The target is a NUDIX hydrolase from Halosimplex, possibly a single domain of the protein. The binder, an antibody Fv, is modelled against a largely helical surface and its adjoining loops.

Target: MTDEETRADRKERYHRVLRTVALNTGGAQHPGCRPYQIRLILCAHANLPVDGVERSVRAAVENDDLYRWTDGEGRERLTLATKPDLRGVAVYWAERGDQQRLESANRAIREVREDTGLPGKR

Starting Fv: VH: EVQLVESGGGLVQPGGSLRLSCAASGFTLIKSAIHWVRQAPGKGLEWVAYIFGYKSYTSYADSVKGRFTISADTSKNTAYLQMNSLRAEDTAVYYCARTVSVGELGPGGYAYYYFDYWGQGTLVTVSS VL: DIQMTQSPSSLSASVGDRVTITCRASQSISLYLAWYQQKPGKAPKLLIYSVSNLASGVPSRFSGSRSGTDFTLTISSLQPEDFATYYCQQSYSDPYTFGQGTKVEIK

Structure prediction before any mutation:
Amino acid sequence: MTDEETRADRKERYHRVLRTVALNTGGAQHPGCRPYQIRLILCAHANLPVDGVERSVRAAVENDDLYRWTDGEGRERLTLATKPDLRGVAVYWAERGDQQRLESANRAIREVREDTGLPGKR
Amino acid sequence: EVQLVESGGGLVQPGGSLRLSCAASGFTLIKSAIHWVRQAPGKGLEWVAYIFGYKSYTSYADSVKGRFTISADTSKNTAYLQMNSLRAEDTAVYYCARTVSVGELGPGGYAYYYFDYWGQGTLVTVSS
Amino acid sequence: DIQMTQSPSSLSASVGDRVTITCRASQSISLYLAWYQQKPGKAPKLLIYSVSNLASGVPSRFSGSRSGTDFTLTISSLQPEDFATYYCQQSYSDPYTFGQGTKVEIK
């Protein structure tokens, strides 16, 4: 396989990871995607290699595209690093009265780098 | 309540340009993907393009590559389809549609690129 | 690109009939198939997602199944409101292609 093809595959997988997290979160009721959901959708159903998907998840956390956190039941969760989605995390902790984790979520919200997404940007 | 409203359709000469808008409410565009799907008179559905609002990832059908550009303004919660070098075969009703989210599916459902909400469509006619 | 071949292109049926529409993917798409219903002058409406899960508000007379790359939409007892055009759509990878459609007409 050429290096060009391999780079394209990694970019596509990374994008699919971000979309999967974004589409499988919804406010305080679904404040973050669990890693098993990502594996189910991308590995079991879409037949992508588990190791590759896990590398893309780690890269997304390192790049601050995903916020990784542990819920009140000790389960790992991933949330797209946008103000709306991170507010769902903050609401989750506010409803549970956990002030330390609420402040951690609020800090993550303040640190979101705004992406313009404006027409014609490129 | 989730709503999508298309606008900007009309009559245009071949080779002309037109910009369609898809105004979204009830969900945030940056979290979601917006698709354009068209339907020529008396014909079936044809997928045209999508944009994923986060970092503006895009994809296009081969039939429109190089002529159409999809974009989004997340501050206005609106997606756009810029259509250039229009041809008679681009005549269609243009729908914008959103992908499902986990909150819109039943228990145990998974969201993945299914179009749960559609606009009512806007007609584009390319004719001399 | 993944091609979705739908058959038949049209059919005539009576109220109460069992109706079956098929859709074939040109390659494996796992469970990433949806069915849409469209009535004249209206936008499509999501009917079934992930092969067999009914969308909200869809009557239980609708069902979906898969055998390999062949997918089936079944209406167990056709009702007057079911006369429409039906489309399958793969959601496995872009471009997210549709079948050509099946028009269900009253006999």
């Amino acid at each position: 396989m050429t290096d060009e093809e391999t780079r394209a595959d990694r970019k596509e997988r990374y994008h699919r990871v971000l979309r999967t997290v974004a589409l499988n979160t919804g406010g305080a009721q679904h404040p973050g995607c669990r890693p098993y959901q990502i594996r189910l959708i991308l590995c079991a159903h879409a037949n992508l290699p588990v190791d590759g998907v896990e590398r893309s998840v780690r890269a997304a956390v390192e790049n601050d595209d995903l916020y990784r956190w542990t819920d009140g039941e000790g389960r790992e969760r991933l949330t797209l690093a946008t103000k709306p989605d991170l507010r769902g995390v903050a609401v989750y902790w506010a409803e549970r009265g956990d002030q330390q984790r609420l402040e951690s979520a609020n800090r993550a919200i303040r640190e979101v780098r705004e992406d313009t997404g404006l027409p014609g940007k490129r | 309540e989730v709503q999508l409203v298309e606008s900007g359709g009309g009559l245009v000469q071949p080779g002309g340009s037109l910009r369609l808008s898809c105004a979204a409410s009830g969900f945030t565009l940056i979290k979601s993907a917006i698709h354009w799907v068209r339907q020529a008179p008396g014909k079936g559905l044809e997928w045209v393009a999508y944009i994923f609002g986060y970092k503006s990832y895009t994809s296009y059908a081969d039939s429109v590559k190089g002529r159409f550009t999809i974009s989004a303004d997340t501050s206005k919660n609106t997606a756009y389809l810029q259509m250039n070098s229009l041809r008679a075969e681009d005549t269609a009703v243009y729908y914008c549609a959103r992908t499902v989210s986990v909150g819109e599916l039943g228990p145990g459902g998974y969201a993945y690129y299914y179009f749960d909400y559609w606009g009512q469509g806007t007609l584009v006619t390319v004719s001399s | 690109d993944i091609q979705m071949t739908q058959s038949p292109s049209s059919l005539s049926a009576s109220v109460g009939d069992r109706v079956t529409i098929t859709c074939r993917a040109s390659q494996s798409i796992s469970l990433y198939l949806a069915w849409y219903q469209q009535k004249p002058g209206k936008a499509p409406k999501l009917l079934i997602y992930s092969v067999s899960n009914l969308a909200s508000g869809v009557p239980s007379r609708f069902s979906g199944s898969r055998s390999g790359t062949d997918f089936t939409l079944t209406i167990s007892s056709l009702q007057p409101e079911d006369f429409a055009t039906y489309y399958c759509q793969q959601s496995y990878s872009d471009p997210y292609t549709f079948g050509q459609g099946t028009k269900v007409e009253i006999k």

The site centres on the target's helix around R19 and L23, flanked by D65, T82 and D85 and by I41 and H45. Numbering runs sequentially along each chain, not by an antibody scheme. All structures and binding effects here are computed, not measured. Each mutant is compared with the parent, the best design so far.

The first mutant pairs heavy-chain Y113F with light-chain L31R. The tyrosine hydrogen-bonds to target R19 and lies against L23, while the leucine touches target H45. The pair is computed to be unfavorable. No reliable binding mode emerges, so the lost hydroxyl cannot be separated from the added charge as a cause.

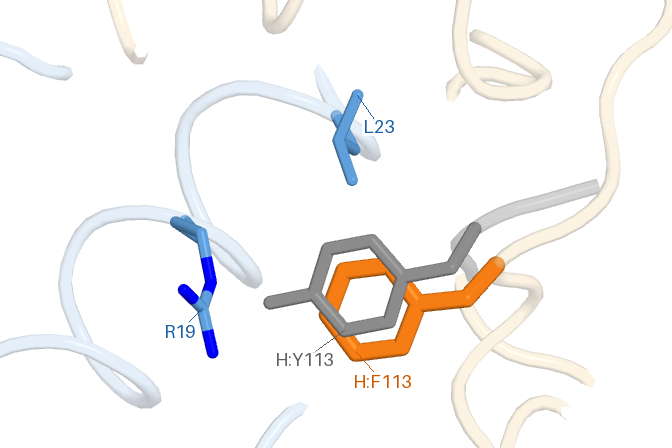
Heavy-chain Y113F near target R19 and L23, with the old side chain gray, the new one orange and target residues blue. Dashes in these pictures mark polar contacts in a single prediction; the text follows the consensus of the predictions, so the two can differ.

Heavy-chain K31R and G109L come with light-chain S30N. The lysine forms a salt bridge with target D85 and hydrogen-bonds to the T25 backbone, the glycine has no stable contact, and the serine bonds to the target's H45 backbone. This mutant is predicted to bind more tightly and becomes the parent. The arginine keeps the lysine's polar contacts and adds a bond to the target's A22 backbone, plausibly because its guanidinium group can bridge more acceptors. The leucine only grazes target N24, and the asparagine touches H45 without the hydrogen bond. Light-chain L31 loses its H45 contact.

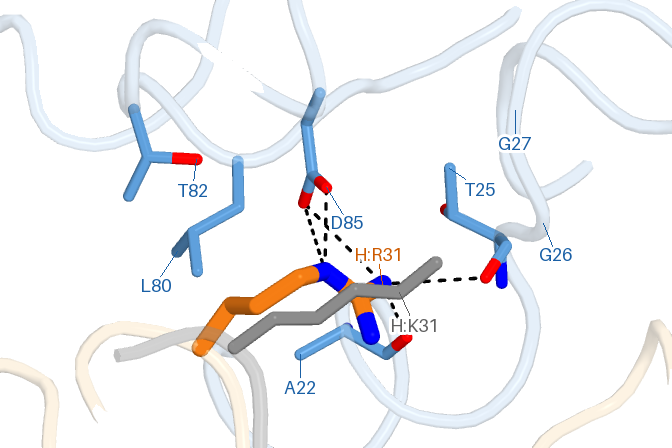
Heavy-chain K31R with target A22, T25 and D85.

Heavy-chain Y110I and light-chain Y92F replace tyrosines that rest on target Q37, L40 and I41, and on A46, respectively. The combination is computed to be favorable and is carried forward. The isoleucine keeps L40 and I41, and the phenylalanine keeps A46. These nonpolar patches may have little use for a hydroxyl.

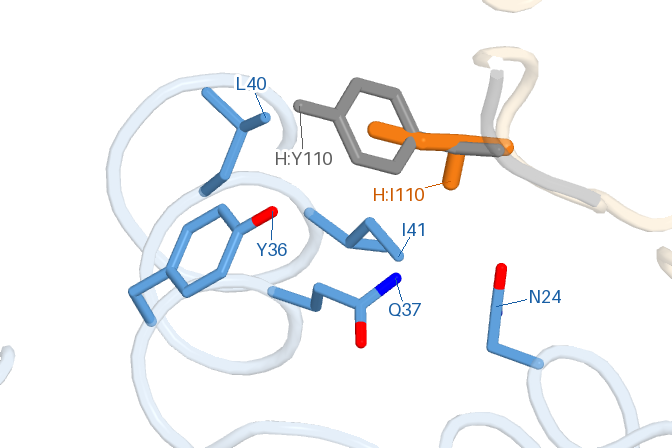
Heavy-chain Y110I with target Q37, L40 and I41.

Next come heavy-chain K55G and Y57R with light-chain N30L. The lysine pairs with target D65, the tyrosine bonds to E12 and leans on H15, and the asparagine touches H45. Predicted binding is much weaker, with no dependable placement of the Fv. Removing both a salt bridge and an aromatic contact could explain this.

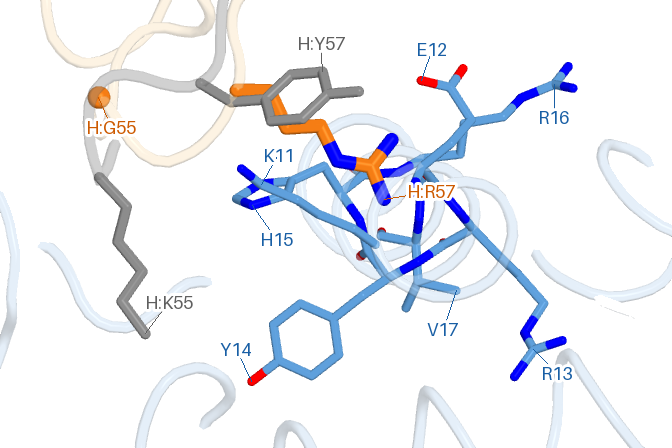
Heavy-chain Y57R and K55G near target E12, H15 and R16.

Heavy-chain T28M and F52E accompany light-chain F92Q. The old residues contact, in turn, target P84, the L18/R19/A22 patch and A46. The set is computed to be strongly unfavorable, and its position on the target is uncertain. A carboxylate probably suits the mostly nonpolar patch poorly, even with R19 nearby.

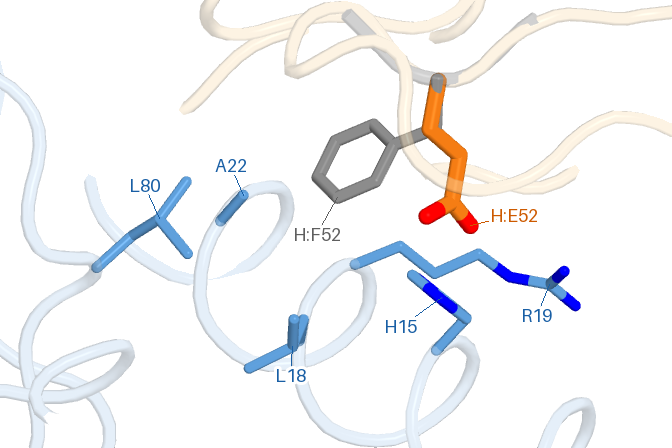
Heavy-chain F52E near target L18, R19 and A22.

In heavy-chain V100I, I110F and Y113N, the valine brushes target L23, the isoleucine sits on L40 and I41, and the tyrosine rests on L23. Predicted binding is essentially unchanged, and the parent stays. The phenylalanine also reaches target Q37, the new isoleucine has no stable contact, and the asparagine scarcely meets L23. Light-chain F92 picks up target H45. Gains and losses may cancel, but the tyrosine at heavy-chain 113 looks replaceable here.

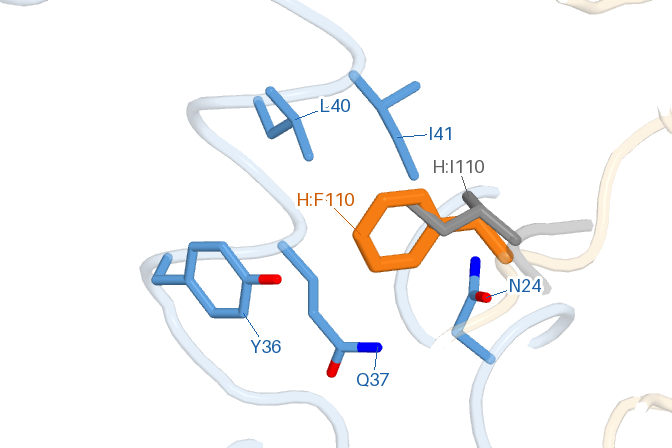
Heavy-chain I110F with target Q37, L40 and I41.

Heavy-chain R31W and V102Q alter the arginine that engages target D85, A22 and T25, and a valine that touches target N24 and bonds backbone to backbone with L23. The mutant is predicted to bind far more weakly. Its pose is unreliable, but tryptophan cannot form the salt bridge, which is a likely cost.

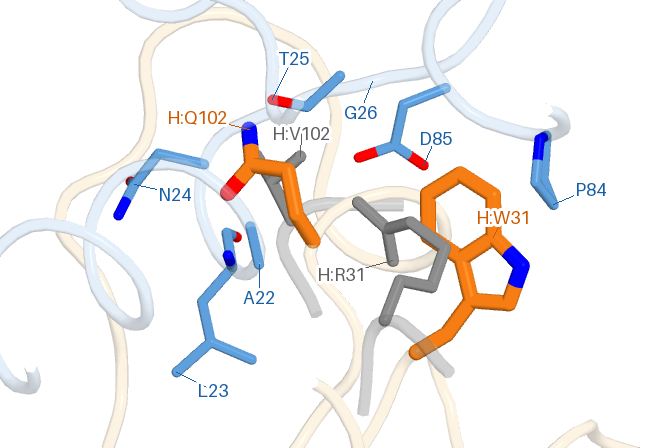
Heavy-chain R31W and V102Q near target A22, L23, N24, T25 and D85.

Heavy-chain V102G changes the same valine, while light-chain N30L replaces the asparagine on target H45. This pair is computed to be highly unfavorable, with no trustworthy complex. Glycine can still make the backbone bond, but it may leave the loop too flexible. The light-chain leucine, now in two much weaker predictions, is also suspect.

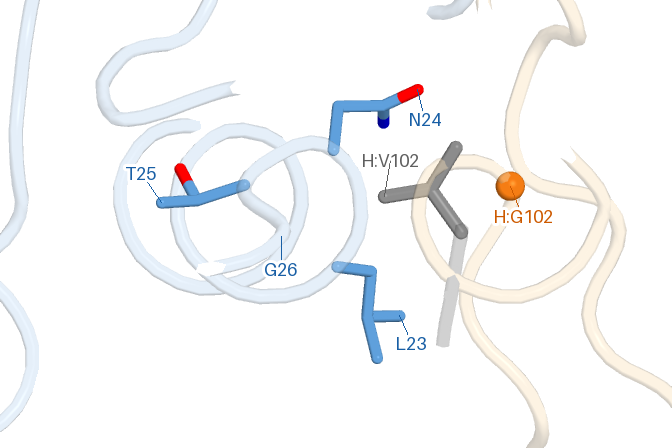
Heavy-chain V102G near target L23, N24 and T25.

Heavy-chain G53D and Y54K replace a glycine with no stable contact and a tyrosine that lies against target L18, L80 and T82 while hydrogen-bonding to D65. Much weaker binding is predicted, and the Fv has no settled position. Lysine could pair with D65 but would probably cover the nonpolar surface less well than a ring.

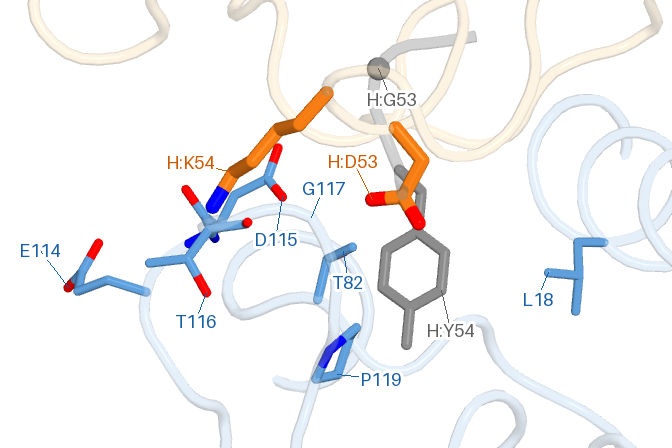
Heavy-chain Y54K and G53D near target L18, T82 and D115.

Heavy-chain I30R and Y50D are combined with light-chain Y96Q. The isoleucine touches target T82 and P84, the heavy-chain tyrosine bonds to target R19, and the light-chain tyrosine has no regular partner. The computed effect is strongly unfavorable, without a credible pose. Aspartate complements R19 in charge but may be too short to reach it.

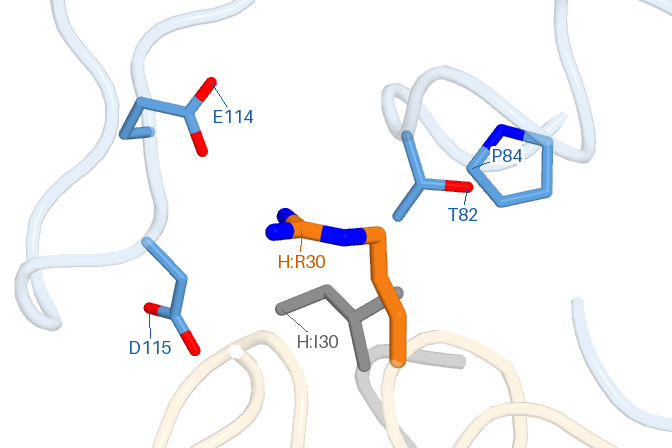
Heavy-chain I30R near target T82 and P84.

Heavy-chain I30A, Y50W and G53Y revisit that isoleucine, the tyrosine bonded to target R19, and the contact-free glycine. Binding is predicted to be far weaker, and no pose is well supported. Alanine offers less surface, tryptophan lacks the hydroxyl, and tyrosine may crowd the loop, so any of them could be responsible.

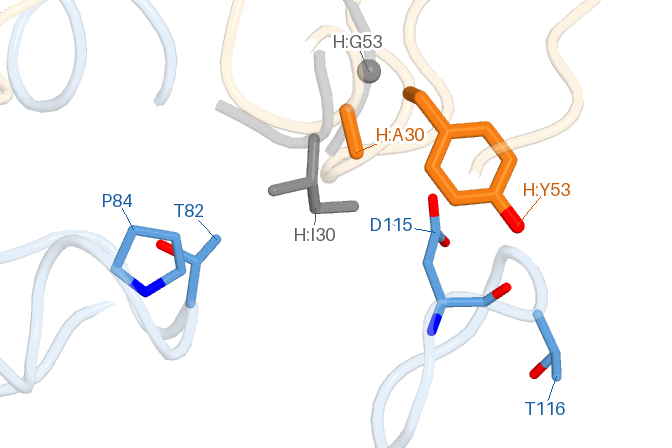
Heavy-chain I30A and G53Y near target T82, P84 and D115.

Heavy-chain T28D, V100L and V102I change residues that respectively touch target P84, skim L23, and hold L23 and N24. The substitutions are computed to be favorable, giving a new parent. The aspartate and leucine repeat their predecessors' contacts. The isoleucine keeps the backbone bond and extends to target T25 and H30, suggesting that a slightly larger branched side chain fits this loop better.

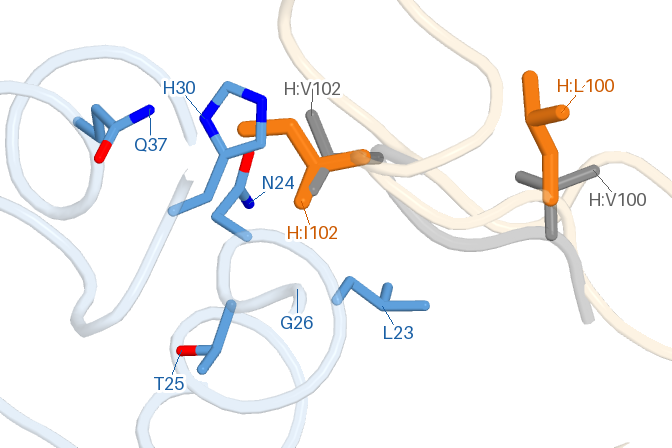
Heavy-chain V102I and V100L with target L23, N24, T25 and H30.

Heavy-chain G26A and F52L replace a glycine without stable contacts and the ring on target L18, R19 and A22. The mutant is predicted to bind much more weakly, with no convincing pose. Since leucine is also nonpolar, the ring's broad, flat shape may matter, though the lost glycine could contribute.

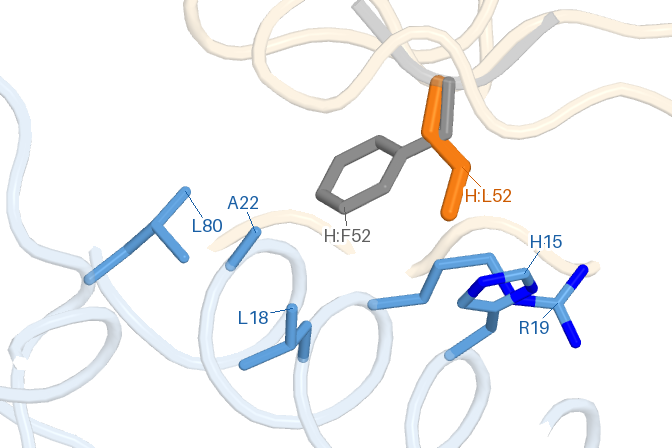
Heavy-chain F52L near target L18, R19 and A22.

Heavy-chain Y54R, Y57V and I110L alter the contacts with target L18, D65, L80 and T82, with H15, and with L40 and I41, respectively. Together they are computed to be very unfavorable. The Fv adopts a different pose, with the arginine paired to target D85, the valine on L118, and the leucine on L23 and backbone-bonded to N24. The tyrosines may help fix the parent's orientation.

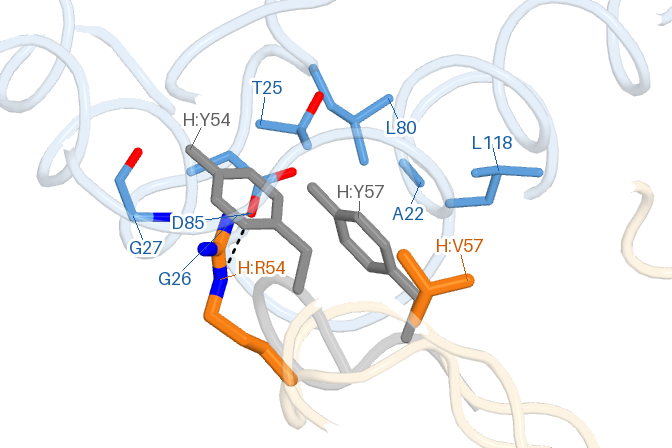
Heavy-chain Y54R and Y57V with target T25, L80, D85 and L118, the old binder laid onto the new pose.

Heavy-chain A33I and S101N replace an alanine with no stable contact and a serine that just reaches target L23. This mutant is predicted to bind far more tightly and is kept. The isoleucine settles against target R19 and L23, while the asparagine hydrogen-bonds to the target backbone at A22, L23 and T25. Heavy-chain F52 also gains target L80, and heavy-chain Y57 bonds to target E12. Both substitutions seem to fill unused space, though their shares cannot be separated.

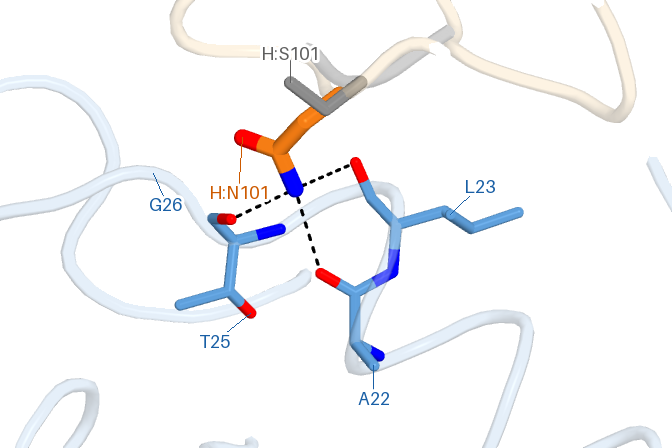
Heavy-chain S101N with target A22, L23 and T25.

That mutant is the best design overall, with a confidently modelled interface and much tighter predicted binding than the start. It carries heavy-chain T28D, K31R, A33I, V100L, S101N, V102I, G109L and Y110I, plus light-chain S30N and Y92F.

Final Fv: VH: EVQLVESGGGLVQPGGSLRLSCAASGFDLIRSIIHWVRQAPGKGLEWVAYIFGYKSYTSYADSVKGRFTISADTSKNTAYLQMNSLRAEDTAVYYCARTLNIGELGPGLIAYYYFDYWGQGTLVTVSS VL: DIQMTQSPSSLSASVGDRVTITCRASQSINLYLAWYQQKPGKAPKLLIYSVSNLASGVPSRFSGSRSGTDFTLTISSLQPEDFATYYCQQSFSDPYTFGQGTKVEIK

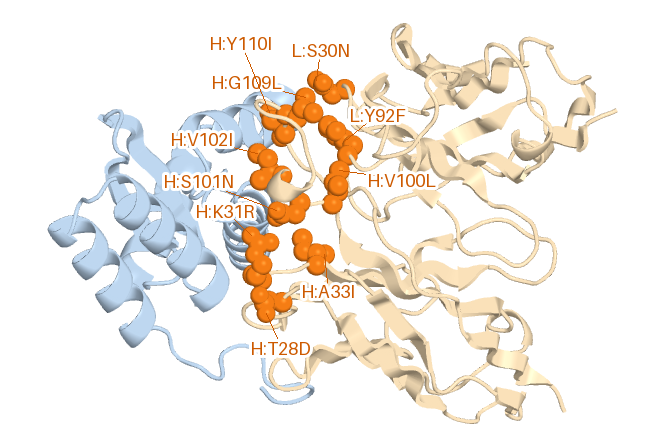
The final complex, with the target pale blue, the binder pale orange and side chains that differ from the start as orange spheres.

The predictions favor a binder that covers the target's L18 to L23 surface and hydrogen-bonds to its backbone from A22 to T25. On the heavy chain, that means branched nonpolar side chains at 33 and 102, asparagine at 101, and arginine at 31, which also pairs with target D85. Around this core, they favor keeping heavy-chain F52 and Y54 on the target's L18/L80 patch, Y50 at R19, K55 at D65, Y57 at E12 and H15, and I30 at T82 and P84. Nonpolar side chains suit heavy-chain 110, on target L40 and I41, and light-chain 92, on target A46.

The predictions argue against replacing the aromatics of the heavy-chain 50–57 segment, adding a side chain to heavy-chain G53, putting glycine or glutamine at heavy-chain 102, or using leucine at light-chain 30. Every mutant carries several substitutions, so each of these preferences is an inference.